Fitting a minibinder to ATP synthase subunit delta

An arginine near the start of ATP synthase subunit delta from Desulfomonile tiedjei reaches out to two aspartates on our starting minibinder. Around it lies a helical surface of hydrophobic side chains bordered by charges. All structures and binding effects here are computed, not measured in a laboratory.

The target: MINTTLAKRYARALVEIGTEQNALESYGDNLASIVELVNASKDFREILINPVFTKDDKKKIADDILDRMGTDRMVRNFINVLIDRKRIDQLTAIEKAFREQVDDIRGITRGEVTSAEPISQEELDRVTEALSKITGKQVLVTTKTDPYLIGGLVARVGDMAFDGTIRTQLNQLKESLKG

The starting binder: MKKKESLEDLIDDIKIVLQMLLRNPEDDNPESLKKWLRRLLKILRRKLKEYGIKDEKELKKIIKAVKRVAKELAKGNSKVVDDFFDEFMEELKK

Structure prediction before any mutation:
């Protein structure tokens, strides 16, 4: 069971230290890499999460692996605290919360553009600019292609979704029905 | 739309930070410990401002809780922790 309130609290602690040390980007990169390893390696995941291993065993193995990855000492300390507090199973949620909190500090929000065909850089720039005007924030956009999408594109930022072609068609239908 | 956090939440947040800062075994010597304590107290001052803590009773409770945890983590350097928090309390009076 994932407790998002606890994940935000642990992430905030690392954000506080990273702010003081001007290391938020570095810590974010480190956390993301550790999450990737956990997802890619069944053995590493078992060592961290399985209660058969003692806290000392988990920390020794984690320290060795993280040192080989070149992980910042403070991020290694963070992982050890999570092991001691039995929260290491929340690592993915904690990384997500960390990234979201850093984005908030930087005035950034993340968006996704889905299109039926690969989108050109010019089209992406226009959508990104429009999303930034709507949200009042800098929008970092990832793209994906969905061949089941019938024409146009869909942009998502947070809970909002925008459809350039469907919105136009809905506006035209709305005017014809007035009333 | 300000999210109100309890004093307990603030103390818990600070304890997590403290555990991260004082976990390093290479910080057994008093000079390294003082360096880490200064970083902790800088963070503590910022969070006290953000939470709007102005009641001297509440401030003393937070400092006492943080100091207790710091002393437990710095066993062989308990006097350094005591001296440092005395200095910190004097600074807060200014």

Each round edits the working design, the best binder so far. Edits are always to the binder, and any other numbered residue is the target's unless labelled otherwise.

We begin with W to A at position 36 and K to R at position 47, both in the binder's second helix. The tryptophan touches M74, and the lysine forms a salt bridge with E16. Is binding lower or higher afterwards?

Prediction: Higher, and both edits stay. The alanine makes no lasting contact, while the arginine keeps the bridge and also lies against R12. Binder D12 gains bridges to R9 and R85. The tryptophan seems dispensable, though neither edit can take sole credit.

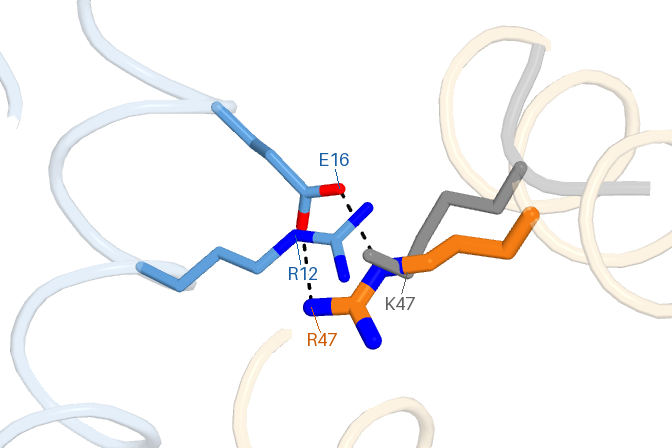
K to R at position 47 beside R12 and E16, with the old side chain gray, the new one orange and target residues blue. Dashes in these pictures mark polar contacts in a single prediction; a bond that most other predictions lack is treated as absent in the text.

Next come R to L at position 46 and R to F at position 47. The first arginine pairs with E20, and the second with E16. Is the binder improved?

Prediction: It appears not; binding worsens greatly. The leucine touches E16 and the phenylalanine meets R12 and E16, but neither can form a salt bridge. Binder D12 and I16 also lose R85, so the cost may extend beyond the edited positions.

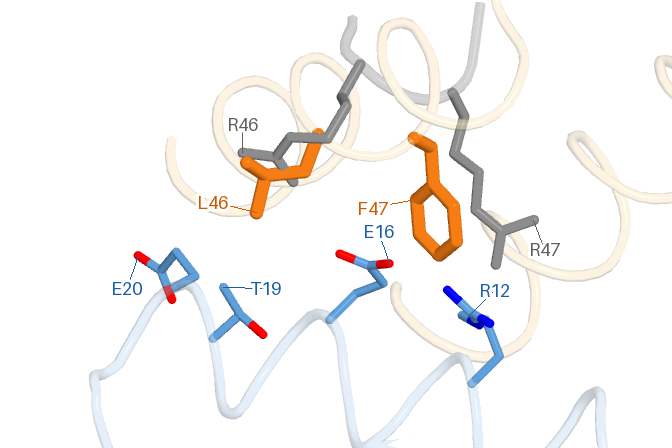
R to L at position 46 and R to F at position 47, near R12, E16 and E20.

Now take I to W at position 16, in the first helix, and R to T at position 47. The isoleucine nestles against Y10 and R85, and the arginine spans R12 and E16. Is this variant better, worse or the same?

Prediction: Much worse. No reliable bound arrangement emerges, leaving no contacts to read. Tryptophan may be too bulky here, and threonine too short.

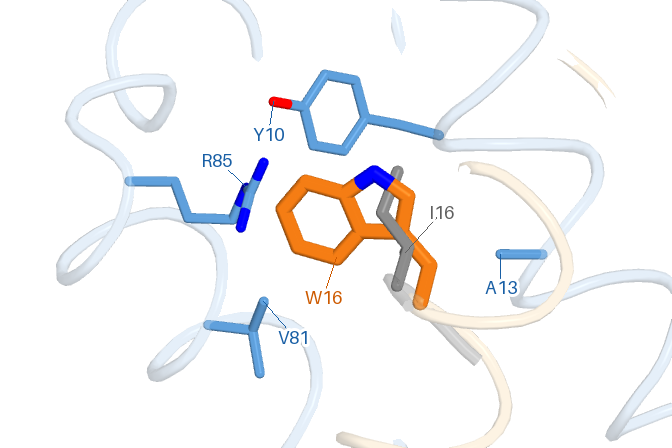
I to W at position 16, with Y10, A13, V81 and R85.

This round makes D to E at position 9 and R to Y at position 47. The aspartate, in the first helix, pairs with R9, while the arginine bridges to E16 and sits close to R12. Is the variant a weaker or stronger partner?

Prediction: Stronger, it appears, and both edits join the working design. The glutamate keeps the bridge to R9, and the tyrosine rests against R12 and E16. Covering both without crowding two positive charges together may help, although the longer acid could also contribute.

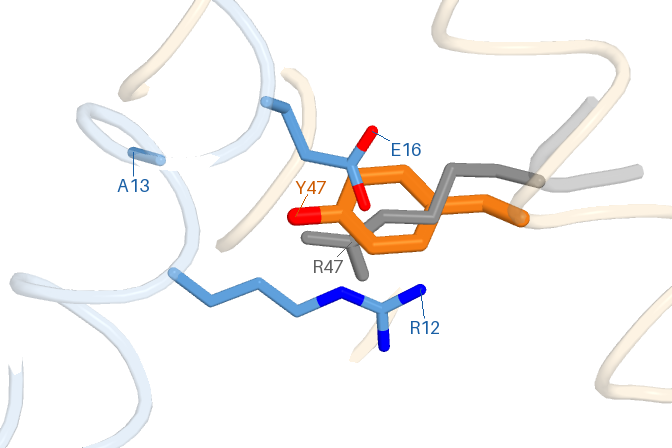
R to Y at position 47, with R12, A13 and E16.

Consider M to F at position 20 and K to I at position 42. The methionine reaches from the first helix among L14, I17, M74, F78 and V81, with a backbone hydrogen bond to N77. The lysine, on the second helix, grazes E20. What happens to binding?

Prediction: It is severely impaired. The isoleucine touches E20, while the phenylalanine shifts toward Y10 and A13, losing L14, M74 and the hydrogen bond. A rigid ring may fit this hollow poorly.

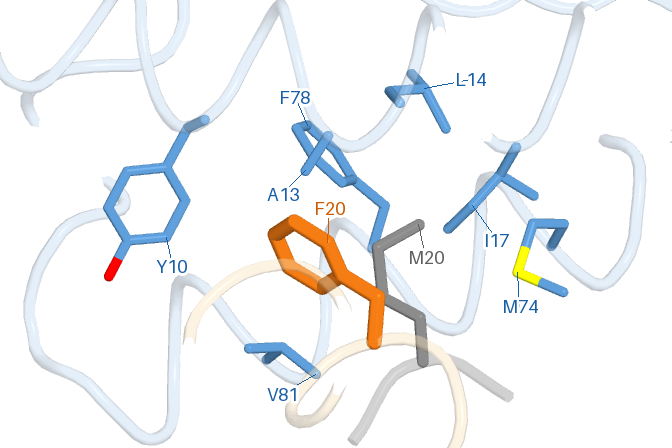
M to F at position 20, among Y10, A13, L14, I17, M74, F78 and V81.

The next edits are K to A at position 2, which has no lasting target contact, and N to E at position 24, a loop residue touching R73. Is this a stronger binder?

Prediction: No, about equivalent, so the working design stands. The alanine stays clear of the target, and the glutamate adds a salt bridge to R73. At an exposed edge, water may compete well enough to cancel the benefit.

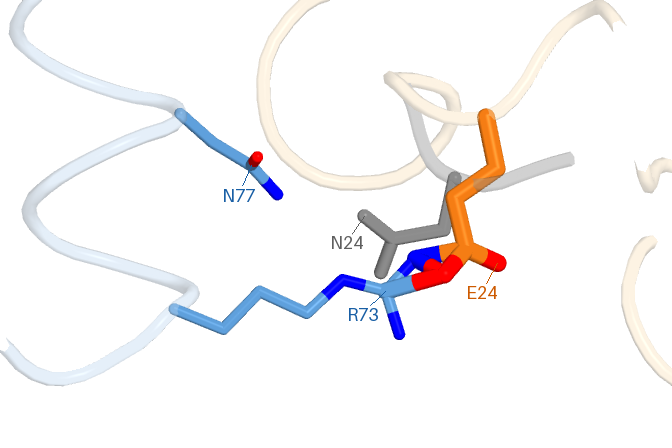
N to E at position 24, near R73 and N77.

Then come Q to Y at position 19 and E to Y at position 50. The glutamine, in the first helix, hydrogen bonds to R85, and the glutamate, in the second, pairs with R12. Is binding lower or higher?

Prediction: Lower. The first tyrosine only brushes V81 and R85, and the second leans on R12. Binder D12 loses both its bridges too. The rings seem a poor trade for these polar links.

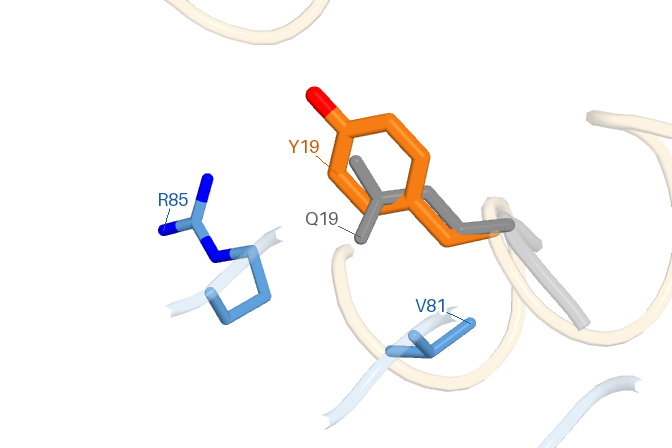
Q to Y at position 19, with V81 and R85.

Here we have K to W at position 2 and I to D at position 16. The lysine is off the interface, while the isoleucine contacts Y10, A13 and R85. Does this improve the binder?

Prediction: It appears not; binding worsens. The tryptophan finds no partner. The aspartate touches V81 and bridges to R85 but leaves Y10 and A13, and binder D12 loses its bridges. A charge probably cannot replace the isoleucine's hydrophobic fit.

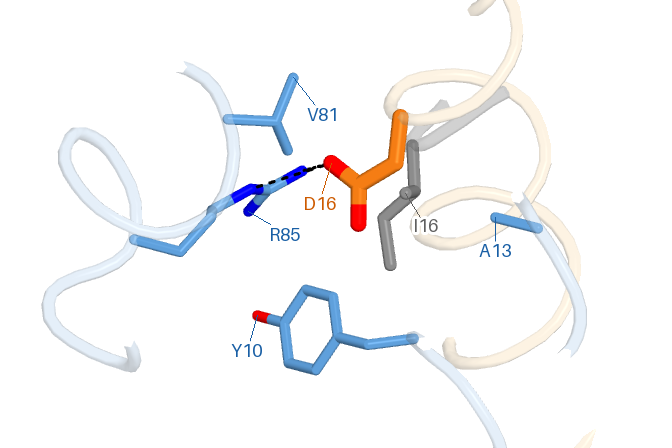
I to D at position 16, with Y10, A13, V81 and R85.

Take Q to R at position 19, where the glutamine bonds to R85, and Y to Q at position 47, where the tyrosine covers R12 and E16. Is the result better, worse or the same?

Prediction: Worse. The new arginine puts a positive charge against R85, which loses its bridge to binder D12. The new glutamine hydrogen bonds to E16 but leaves R12. Either repulsion or lost coverage could be responsible.

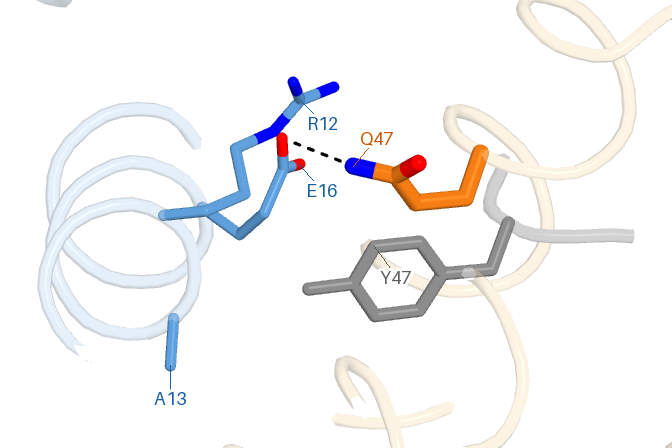
Y to Q at position 47, with R12, A13 and E16.

The following round has E to H at position 9 and L to M at position 21. The glutamate pairs with R9, and the leucine, ending the first helix, touches I17. Is this a weaker or stronger partner?

Prediction: Apparently neither, and the edits are not kept. The histidine touches R9 without a salt bridge, and the methionine still meets I17. Binder D12 and D13 continue to pair with R9, which may make a third acid unnecessary.

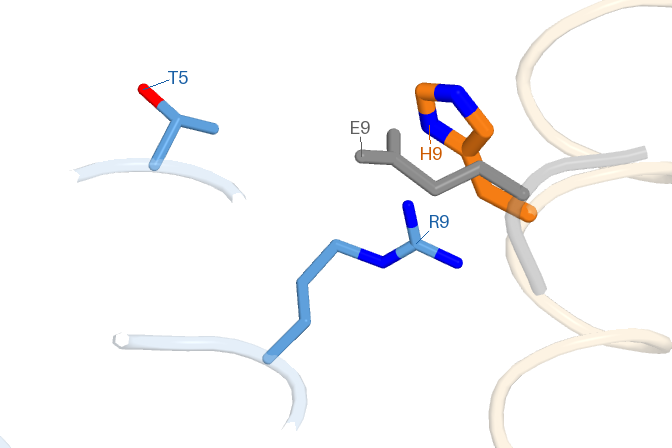
E to H at position 9, near T5 and R9.

Now for E to N at position 9 and D to P at position 12. Both acids bridge to R9, and the aspartate also reaches R85. What do these edits do to binding?

Prediction: They impair it. The asparagine hydrogen bonds to R9, but the proline hardly reaches it and offers R85 nothing. The lost bridges are a likely cost, and proline may also distort the helix.

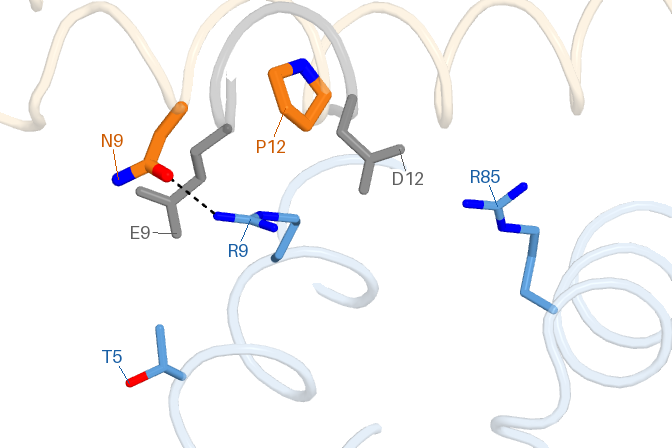
E to N at position 9 and D to P at position 12, with T5, R9 and R85.

Next are M to T at position 20 and D to M at position 28. The methionine fills the hollow around I17 and F78, while the aspartate sits in the loop without a steady partner. Is this variant a stronger binder?

Prediction: Yes, stronger, and both edits carry forward. The threonine touches I17, N77 and F78 and keeps the backbone hydrogen bond. The new methionine makes no lasting contact, but its neighbor, binder D27, gains a bridge to R73. A compact side chain may seat the helix better, or the loop may settle differently.

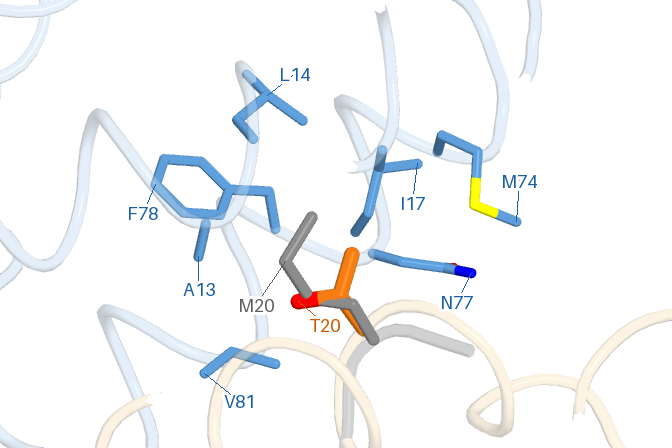
M to T at position 20, among L14, I17, M74, N77, F78 and V81.

We turn to D to V at position 13 and L to V at position 33. The aspartate pairs with R9, and the leucine, in the second helix, makes no steady target contact. Is binding lower or higher?

Prediction: Lower. Binder V13 touches R9 and A13 but cannot form the bridge, a plausible cost. Binder V33 stays off the target, yet that helix loses contacts with I17 and E20, so internal packing may matter too.

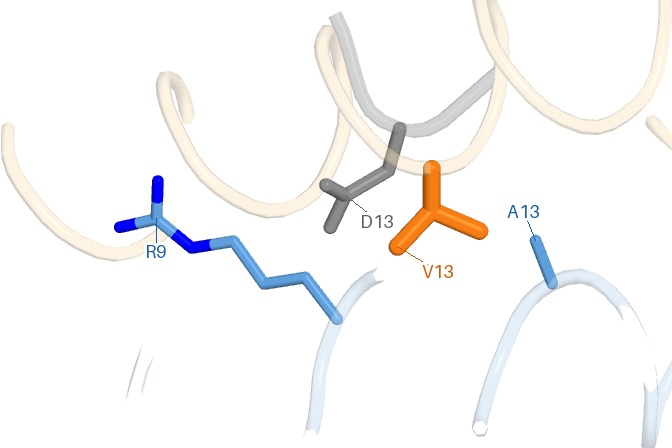
D to V at position 13, with R9 and A13.

Consider I to Y at position 16 and R to V at position 23. The isoleucine meets Y10, A13 and R85. The arginine, in the loop, lies along N77 and N80 near K59 and pairs with D84. Is the binder improved?

Prediction: It appears not; binding worsens sharply. The tyrosine adds contacts with F78, V81 and L82, while the valine touches R73 and N77 but gives up N80 and D84. Crowding by the ring, the missing bridge or both may outweigh the added contact.

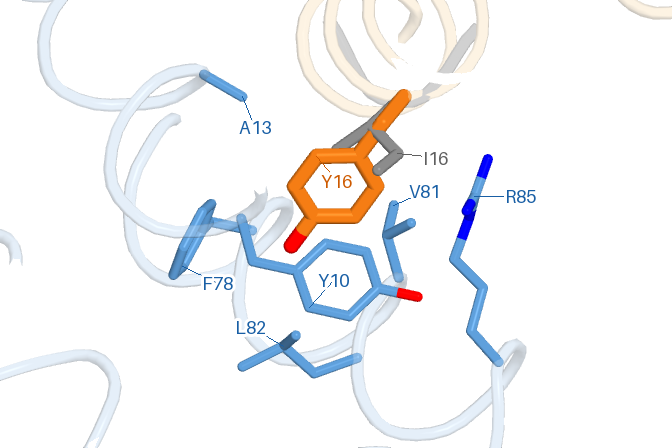
I to Y at position 16, among Y10, A13, F78, V81, L82 and R85.

This pair is R to L at position 46 and E to S at position 50. The arginine bridges to E16 and E20, and the glutamate to R12. Is the variant better, worse or the same?

Prediction: About the same, so the working design is unchanged. The leucine skims R12 and E16, the serine hydrogen bonds to R12, and binder R39 picks up a bridge to E20, perhaps compensating. This suggests the leucine alone does not explain the large drop in round two.

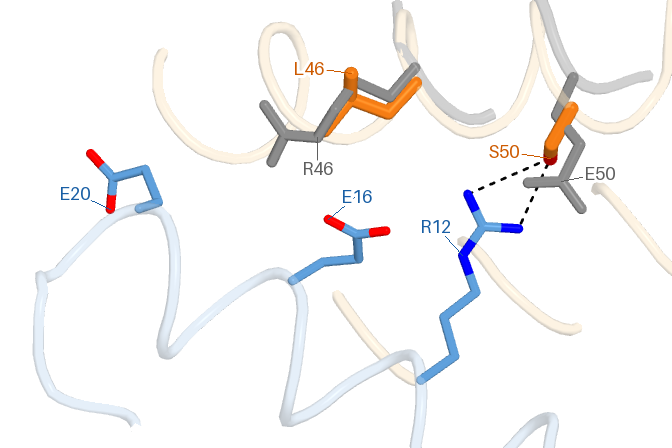
R to L at position 46 and E to S at position 50, with R12, E16 and E20.

The best design overall comes from round twelve and is predicted to bind far better than the start, with a confidently modelled interface. Its changed residues are binder E9, T20, M28, A36 and Y47.

The final binder: MKKKESLEELIDDIKIVLQTLLRNPEDMNPESLKKALRRLLKILRRYLKEYGIKDEKELKKIIKAVKRVAKELAKGNSKVVDDFFDEFMEELKK

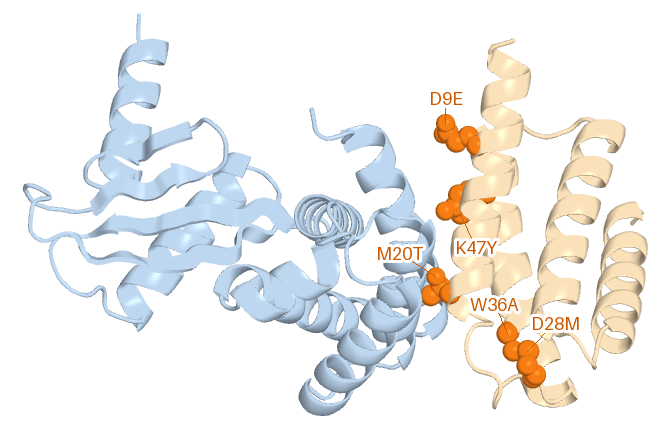
The final complex, with the target pale blue, the binder pale orange and side chains that differ from the start as orange spheres.

So what does this target want? Edits came in pairs, so individual assignments remain inferences. The predictions favor a first helix that lays modest side chains across Y10, A13, I17 and F78: isoleucine at position 16, valine at 17 and a compact threonine at 20. Around them, they favor aspartates at 12 and 13 for R9, with the former also holding R85, glutamine at 19 for R85 and arginine at 23 for D84. On the second helix, they favor tyrosine at 47 across R12 and E16.

Positions 9, 21, 24, 46 and 50 appear more forgiving, and an extra salt bridge at the edge need not help. The predictions argue against aromatic rings at 16 or 20, an acid at 16, a ring or positive charge at 19, and changes that break the link between binder D12 and the target's R85.